Biochemist: An aspartate on one of the target's helices has three antibody residues gathered around it. The target is a DUF6232 family protein from Enterobacterales, and the binder is an antibody Fv.

The target sequence: MEDVKEIEFYKQEADKKLQREFVQVTNARFVVGSNIYAMNGVTSVKKEKTPASRGYGFIIAMISGYAAYTYDSKWWKYGAAFMCFSAVVQVLTAKPTYIVTICSSSTETKALSSSDEKYIDKVIDALTQSIIKRG

The starting Fv: VH: QVQLKESGPGLVAPSQSLSITCTVSGLSDSPYINNWVRQPPGKGLEWLGMIYYSGKTAYNSTLKSRLSISKDNSKSQIFLKMNSLQTIDDARYYCVRLVVGDRISYYWGQGTLVTVSA VL: QAVVTQESALTTSPGETVTLTCRSSTGAVADYLGVNWVQEKPDHLFTGLIGATNNREPGVPARFSGSLIGDKAALTITGAQTEDEAIYFCALQSQNYPVFGGGTKLTVL

The two are predicted to dock like this:
Amino acid sequence: MEDVKEIEFYKQEADKKLQREFVQVTNARFVVGSNIYAMNGVTSVKKEKTPASRGYGFIIAMISGYAAYTYDSKWWKYGAAFMCFSAVVQVLTAKPTYIVTICSSSTETKALSSSDEKYIDKVIDALTQSIIKRG
Amino acid sequence: QVQLKESGPGLVAPSQSLSITCTVSGLSDSPYINNWVRQPPGKGLEWLGMIYYSGKTAYNSTLKSRLSISKDNSKSQIFLKMNSLQTIDDARYYCVRLVVGDRISYYWGQGTLVTVSA
Amino acid sequence: QAVVTQESALTTSPGETVTLTCRSSTGAVADYLGVNWVQEKPDHLFTGLIGATNNREPGVPARFSGSLIGDKAALTITGAQTEDEAIYFCALQSQNYPVFGGGTKLTVL
Repeated sequence: MEDVKEIEFYKQEADKKLQREFVQVTNARFVVGSNIYAMNGVTSVKKEKTPASRGYGFIIAMISGYAAYTYDSKWWKYGAAFMCFSAVVQVLTAKPTYIVTICSSSTETKALSSSDEKYIDKVIDALTQSIIKRG
Repeated sequence: QVQLKESGPGLVAPSQSLSITCTVSGLSDSPYINNWVRQPPGKGLEWLGMIYYSGKTAYNSTLKSRLSISKDNSKSQIFLKMNSLQTIDDARYYCVRLVVGDRISYYWGQGTLVTVSA
Repeated sequence: QAVVTQESALTTSPGETVTLTCRSSTGAVADYLGVNWVQEKPDHLFTGLIGATNNREPGVPARFSGSLIGDKAALTITGAQTEDEAIYFCALQSQNYPVFGGGTKLTVL
């Protein structure tokens, strides 16, 4: 087997501030942190979206709001109102998660996730180029 | 089934701008690269430019100064804008989408005829 | 600037096997990212046939196949049909964009 020249389409150094691990996409491999995926077996790539988790926030806000309305004690009213406010903030700030799924003929693997859709789209561009170039 | 339909002005005066909209329909969560290609009457195919899934663009170097490609993901639309049209730009303009699903597939629209005349 | 060259015209008969070729001025076709073949039928009707050099697109008849032969890409039609009369374009995927050939007019008599 002859050596194949490895061409890099994308590289992301690990970045704690952005909560990004090392990612590299070449014509031969897709590296995510310590995981290495061979591109020669990959048939397709998908972007999946996990909706923001807001259900518990809504429930807590409703219960806490009802408690704030019905409590007789001043202290318990303030505690319930604070809980309600905190739950509303959580609902308003919740973000969806985007997942890069690589597919082979027999398996799907969720290789990378982030709440930053633009970052995920760049990785998908690189994986798309890797699949095209491999052929 | 992915289907592409181009919508354009038909007739454009010289030195004016061309805007073409490619509307994509059908099942597709798959990554894609969208291309614009034109065919002048009686001639071969000329690649104009592309837009990646992320929105990154690339253009034919000879036409780059006059071209702009963009998209609107919420409407599943790809846009081509070309400035300063002349009669040499008479052609049928095609939207061509490369989709990376179970197989690499190229989907072509029927094209929209653009004529530049006074 | 690569120039992609195809036969200008080929003639075959129903049931015959015909091979269309696609060559690059700058090197072997295998050095490119891949080869696409598209069919143009009357009224500017374009249909993709082959992607990634040898990967037949969905719905394309099995008589169409793609390959590499020497430094060239080839589209082979095994058992040509009268409906296969069309113009066939190849596109070589370079690093950034496809480069189209001039097209081959296939006549089936």

How does that aspartate fit into the site?

Structural biologist: All the structures and binding changes here are computed predictions, not measurements. Numbering runs sequentially along each chain, with HC and LC marking the binder's heavy and light chains. The aspartate is target Asp125, met by HC Tyr52, Tyr53 and Ser54 of CDR-H2. Further along the helix, target Thr128, Ile131 and Ile132 lie against CDR-H3, and target Lys133 meets CDR-L1.

Biochemist: HC Tyr52 rests against target Asp125 and Gln129. Does HC Y52H make the Fv bind better in the model?

Structural biologist: No, it is predicted to bind far worse than the starting design. The mutant has no reliable placement on the target, so its contacts can't be read. Histidine is smaller and more polar, and may cover this stretch of helix poorly.

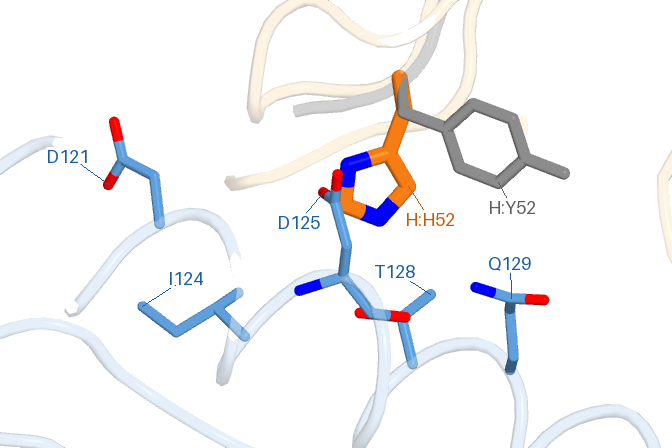
HC Y52H is overlaid on the earlier pose near target Asp125 and Gln129, with the old side chain gray, the new one orange and target residues blue. The close-ups each come from a single predicted structure, whose polar contacts are dashed; the text goes by what most predictions agree on, which may be fewer bonds.

Biochemist: How would you describe the impact of HC Y52F, replacing that same tyrosine over target Asp125 and Gln129?

Structural biologist: Positive, most likely: predicted binding improves, and this becomes the best design so far. Phenylalanine keeps both contacts. Taken with the histidine result, that suggests the position suits a nonpolar six-membered ring and has no need of the hydroxyl.

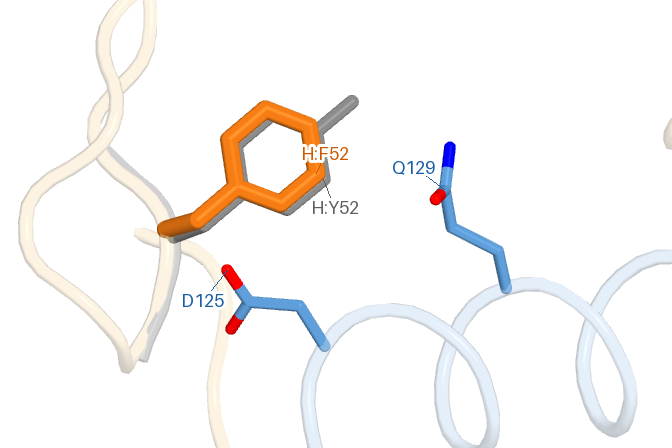
HC Y52F is shown with target Asp125 and Gln129.

Biochemist: HC Ser54 touches target Asp121 and makes both backbone and side-chain hydrogen bonds to target Asp125. Does HC S54L undermine what the best design so far does well?

Structural biologist: Yes, the prediction is that it undermines it severely. No dependable bound arrangement emerges. Leucine cannot replace the hydroxyl's hydrogen bond, and probably pushes a bulky hydrocarbon against two carboxylates.

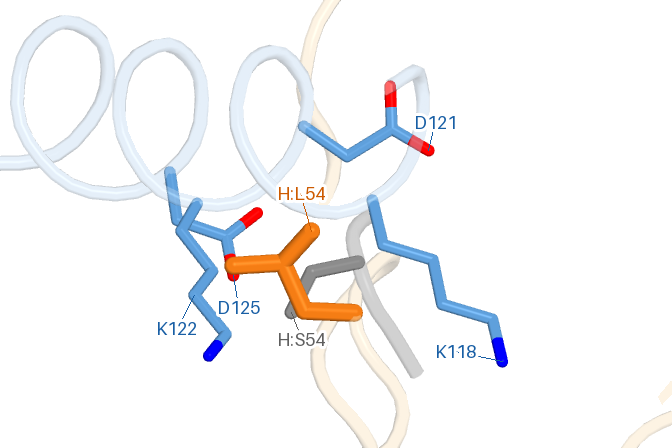
HC S54L is overlaid on the earlier pose near target Lys118, Asp121, Lys122 and Asp125.

Biochemist: In CDR-L1, LC Tyr32 has a backbone hydrogen bond to target Lys133. Would you categorise LC Y32D as affinity-enhancing, affinity-reducing or affinity-neutral?

Structural biologist: Affinity-neutral, as modelled, so tyrosine stays. The backbone bond survives, which may explain why the side chain matters little. Placing a negative charge near that lysine brings no evident benefit.

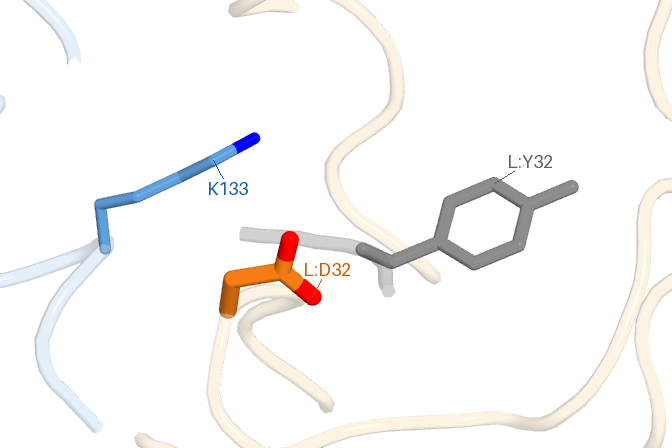
LC Y32D is shown beside target Lys133, with the earlier binder overlaid on the new pose.

Biochemist: Back to HC Ser54, next to target Asp121 and bonded to Asp125. What is your best estimate: does HC S54D strengthen, weaken or preserve binding?

Structural biologist: It weakens it greatly, by this estimate, and the Fv cannot be placed with confidence. The new carboxylate would probably be repelled by both target aspartates. Both leucine and aspartate remove a small hydrogen-bond donor, which seems to be what this acidic patch needs.

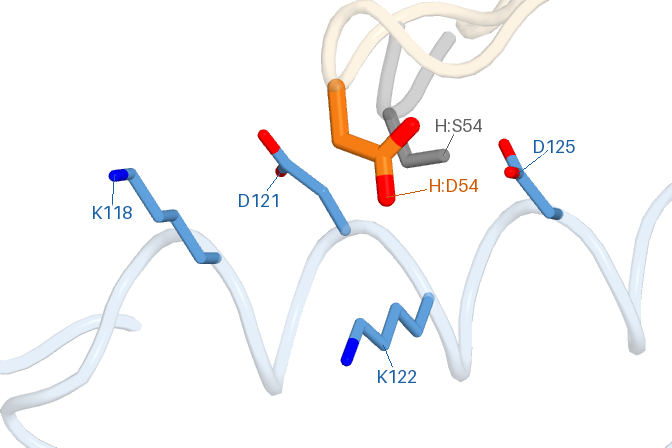
HC S54D is overlaid on the earlier pose near target Lys118, Asp121, Lys122 and Asp125.

Biochemist: HC Asp102, in CDR-H3, only grazes target Thr43. Does HC D102G improve binding?

Structural biologist: No, predicted binding stays about the same, and the mutation is not kept. Glycine brushes Thr43 and Ser44 on the target strand, while HC Ile104 loses its contact with target Ile131. The aspartate appears to contribute little at this edge.

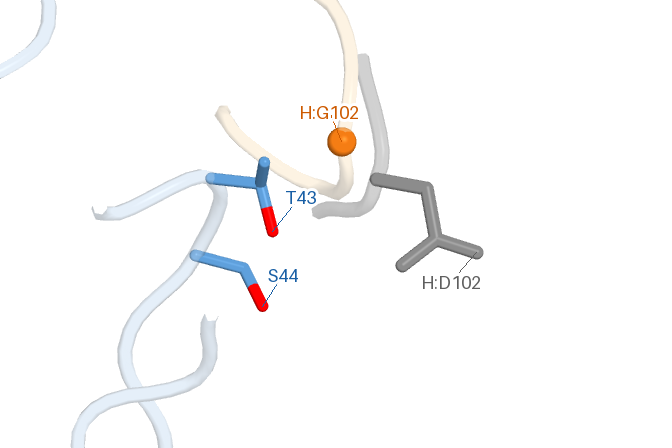
HC D102G is shown with target Thr43 and Ser44.

Biochemist: LC Ala52, in CDR-L2, just reaches target Ile132 and Gly135. What impact do you expect from LC A52V?

Structural biologist: Negligible, most likely, going by the prediction, so alanine remains. Valine sits more fully against both residues, but the added contact brings no clear advantage.

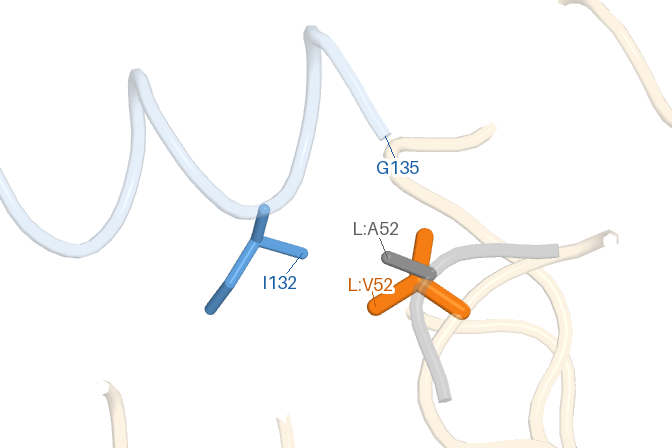
LC A52V is shown with target Ile132 and Gly135.

Biochemist: LC A52L also enlarges that alanine at the fringe of target Ile132 and Gly135. Does it undermine the best design so far?

Structural biologist: Yes, it undermines it: computed binding is worse. Leucine contacts the same two residues as valine, so the contacts alone don't explain the difference. Perhaps there is room for alanine or valine, while a longer side chain fits only with strain.

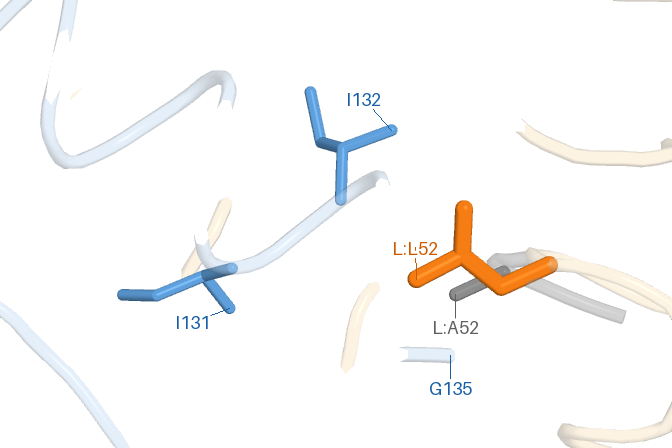
LC A52L is shown with target Ile131, Ile132 and Gly135.

Biochemist: HC Ile33, in CDR-H1, leans on target Thr128. Which affinity category does HC I33P fall into?

Structural biologist: Strongly affinity-reducing, according to the prediction, with no trustworthy pose to inspect. Proline restricts the backbone and removes its amide hydrogen, so it may distort the loop as well as give up isoleucine's packing.

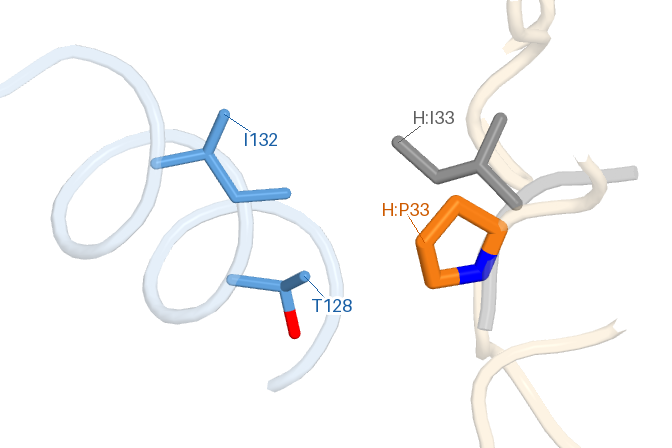
HC I33P is shown with target Thr128 and Ile132.

Biochemist: LC Leu33, in CDR-L1, currently contacts target Ile7 and Lys133. Would you estimate that LC L33S strengthens, weakens or preserves binding?

Structural biologist: It preserves it, by this estimate, and leucine is retained. Serine only skims target Ile132 and Lys133, and HC Ile104 comes away from target Ile131. That such thinning is tolerated suggests this leucine's packing is secondary.

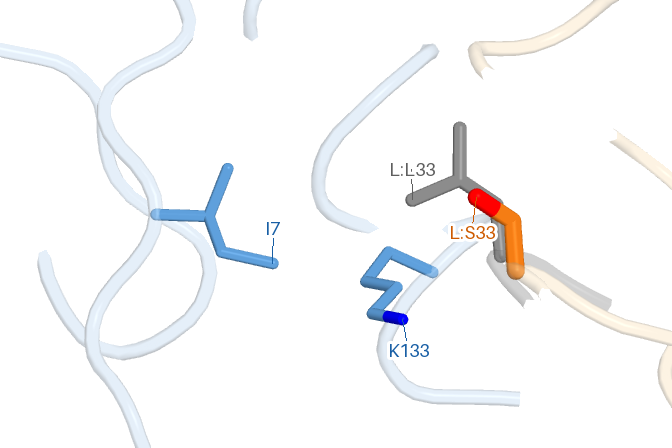
LC L33S is shown with target Ile7 and Lys133.

Biochemist: Take HC Ile104 itself, in CDR-H3, lying against target Ile131. Does HC I104D make the Fv bind better?

Structural biologist: No, it is expected to bind far worse, and no convincing complex is found. Other mutants lose the Ile131 contact harmlessly, so that loss is unlikely to be the whole cause. More plausibly, a charge is costly beside the target's isoleucines, or it unsettles CDR-H3.

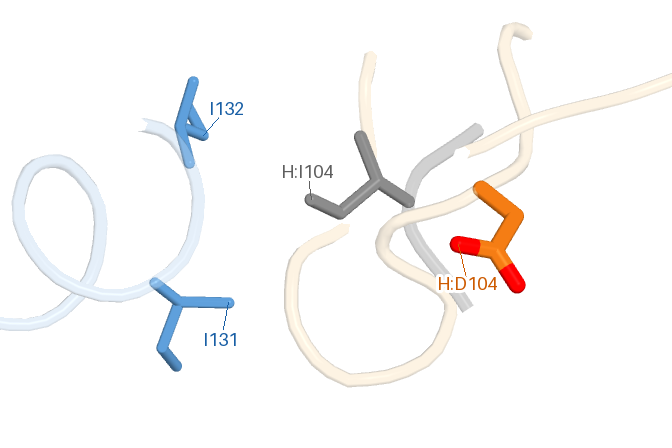
HC I104D is shown with target Ile131 and Ile132.

Biochemist: LC Pro98, in CDR-L3, has no consistent contact with the target. How would you describe the impact of LC P98V?

Structural biologist: Positive, most likely. Predicted binding improves, and it joins HC Y52F in the best design so far. Valine makes no consistent contact either, but LC Ala30 gains a backbone hydrogen bond to target Lys133, and LC Leu33 gains contacts with target Phe9 and Gln129. I infer an indirect effect: replacing proline may let the light-chain loops settle closer to the target.

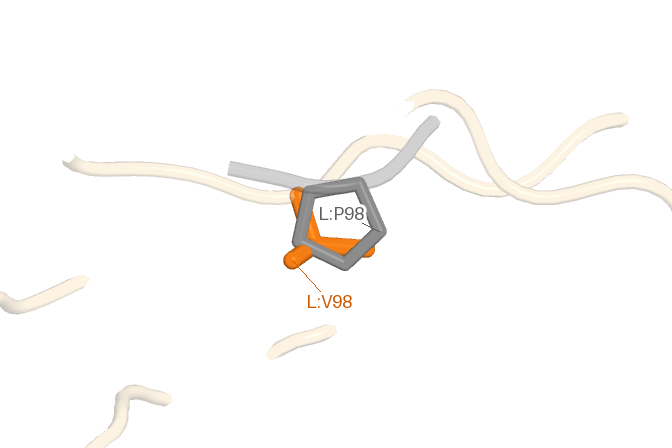
LC P98V is shown with no target residue near enough to be drawn.

Biochemist: HC Tyr53, in CDR-H2, lies across target Lys47, Asp121 and Ile124, with a backbone hydrogen bond to Asp125. Does HC Y53K undermine that arrangement?

Structural biologist: Yes, modelled binding falls sharply. Lysine keeps the backbone bond but loses the ring's packing. HC Pro31 picks up target Thr128 and HC Ser54 picks up target Lys122, while HC Ile104 loses target Ile131. Despite the nearby aspartates, a flexible cation seems a poor substitute for a broad ring bridging strand and helix, and target Lys47 may repel it.

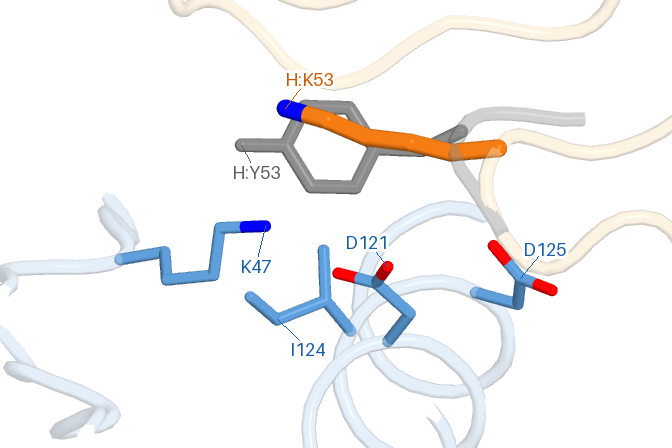
HC Y53K is shown with target Lys47, Asp121, Ile124 and Asp125.

Biochemist: HC Val100, in CDR-H3, nestles against target Thr128, Ile131 and Ile132. How would you categorise HC V100F?

Structural biologist: Affinity-neutral in the prediction, so valine stays. Phenylalanine touches the same residues, while HC Ile33 loses target Thr128. This largely nonpolar patch apparently accepts a bigger group, though perhaps at a neighbour's expense.

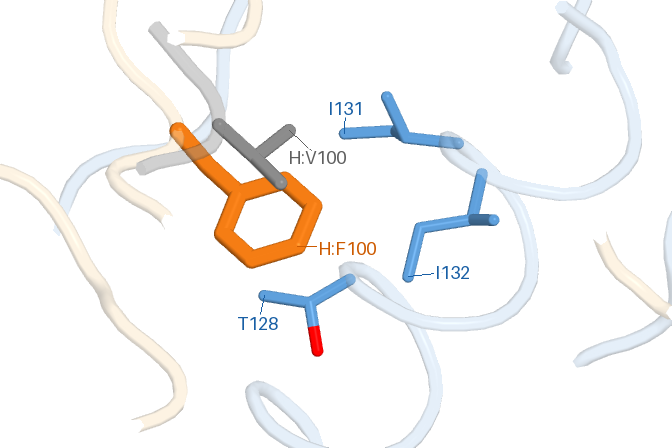
HC V100F is shown with target Thr128, Ile131 and Ile132.

Biochemist: HC Asp29, in CDR-H1, makes no lasting target contact. What is your estimate for HC D29H: stronger, weaker or preserved binding?

Structural biologist: Preserved, by the computed estimate, and it is not carried forward. Histidine makes glancing contact with target Lys46, probably too little to matter.

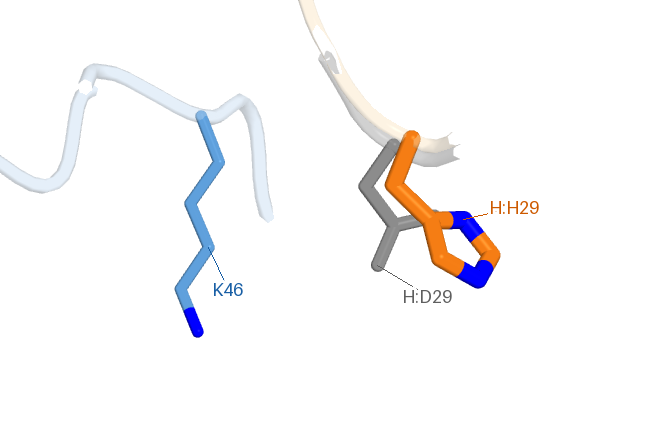
HC D29H is shown with target Lys46.

Biochemist: LC Asn55, in CDR-L2, lightly brushes target Gly135. Does LC N55P give better binding?

Structural biologist: No, modelled binding is about the same, and asparagine stays. Proline sits more firmly on target Gly135, and HC Ile104 takes over contact with target Ile132 from HC Val100. That looks like packing redistributed without a net gain.

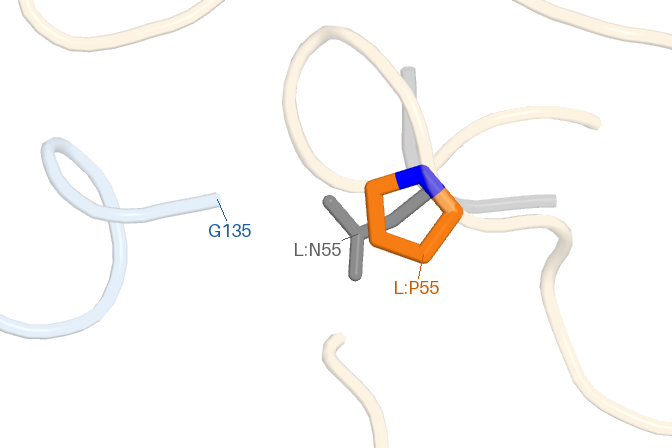
LC N55P is shown with target Gly135.

Biochemist: LC Gln95, in CDR-L3, rests on target Phe9 and has a backbone hydrogen bond to target Gln129. What is the impact of LC Q95E?

Structural biologist: Most likely negligible for predicted binding, so it is not adopted. Glutamate keeps both interactions, and HC Ser54 gains contact with target Lys122. The two side chains have nearly the same shape, which seems to count for more here than charge.

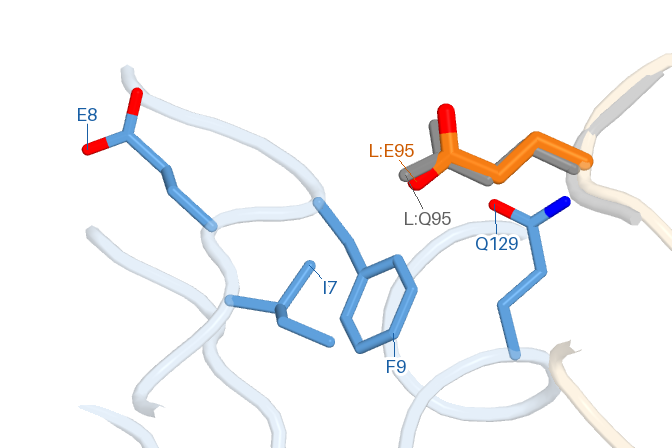
LC Q95E is shown with target Ile7, Glu8, Phe9 and Gln129.

Biochemist: Which design comes out best overall?

Structural biologist: The one carrying HC Y52F + LC P98V. It is predicted to bind far better than the starting Fv, and its interface is modelled with confidence.

Its sequence: VH: QVQLKESGPGLVAPSQSLSITCTVSGLSDSPYINNWVRQPPGKGLEWLGMIFYSGKTAYNSTLKSRLSISKDNSKSQIFLKMNSLQTIDDARYYCVRLVVGDRISYYWGQGTLVTVSA VL: QAVVTQESALTTSPGETVTLTCRSSTGAVADYLGVNWVQEKPDHLFTGLIGATNNREPGVPARFSGSLIGDKAALTITGAQTEDEAIYFCALQSQNYVVFGGGTKLTVL

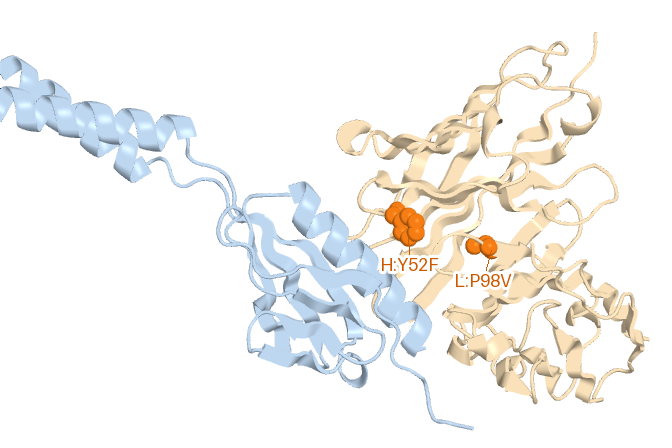
The whole final complex shows the target in pale blue and the binder in pale orange, with the HC Y52F and LC P98V side chains as orange spheres.

Biochemist: So what does this target want from a binder?

Structural biologist: The predictions favor a heavy chain that matches the changing chemistry of the target helix. Around target Asp121 and Asp125, that means a small hydrogen-bond donor at HC 54, a broad aromatic ring at HC 53 and phenylalanine at HC 52. Over target Thr128, Ile131 and Ile132, it means hydrophobic side chains: HC Ile33, Ile104, valine or phenylalanine at HC 100, and presumably the untested HC Leu98.

On the light chain, the favored design has backbone hydrogen bonds to target Gln129 and Lys133, a small residue at LC 52, and valine at LC 98, which appears to help indirectly. Several peripheral positions tolerate change without rewarding it.

The predictions argue against leucine or an acid at HC 54, histidine at HC 52, lysine at HC 53, proline at HC 33, an acid at HC 104, and a side chain as long as leucine at LC 52.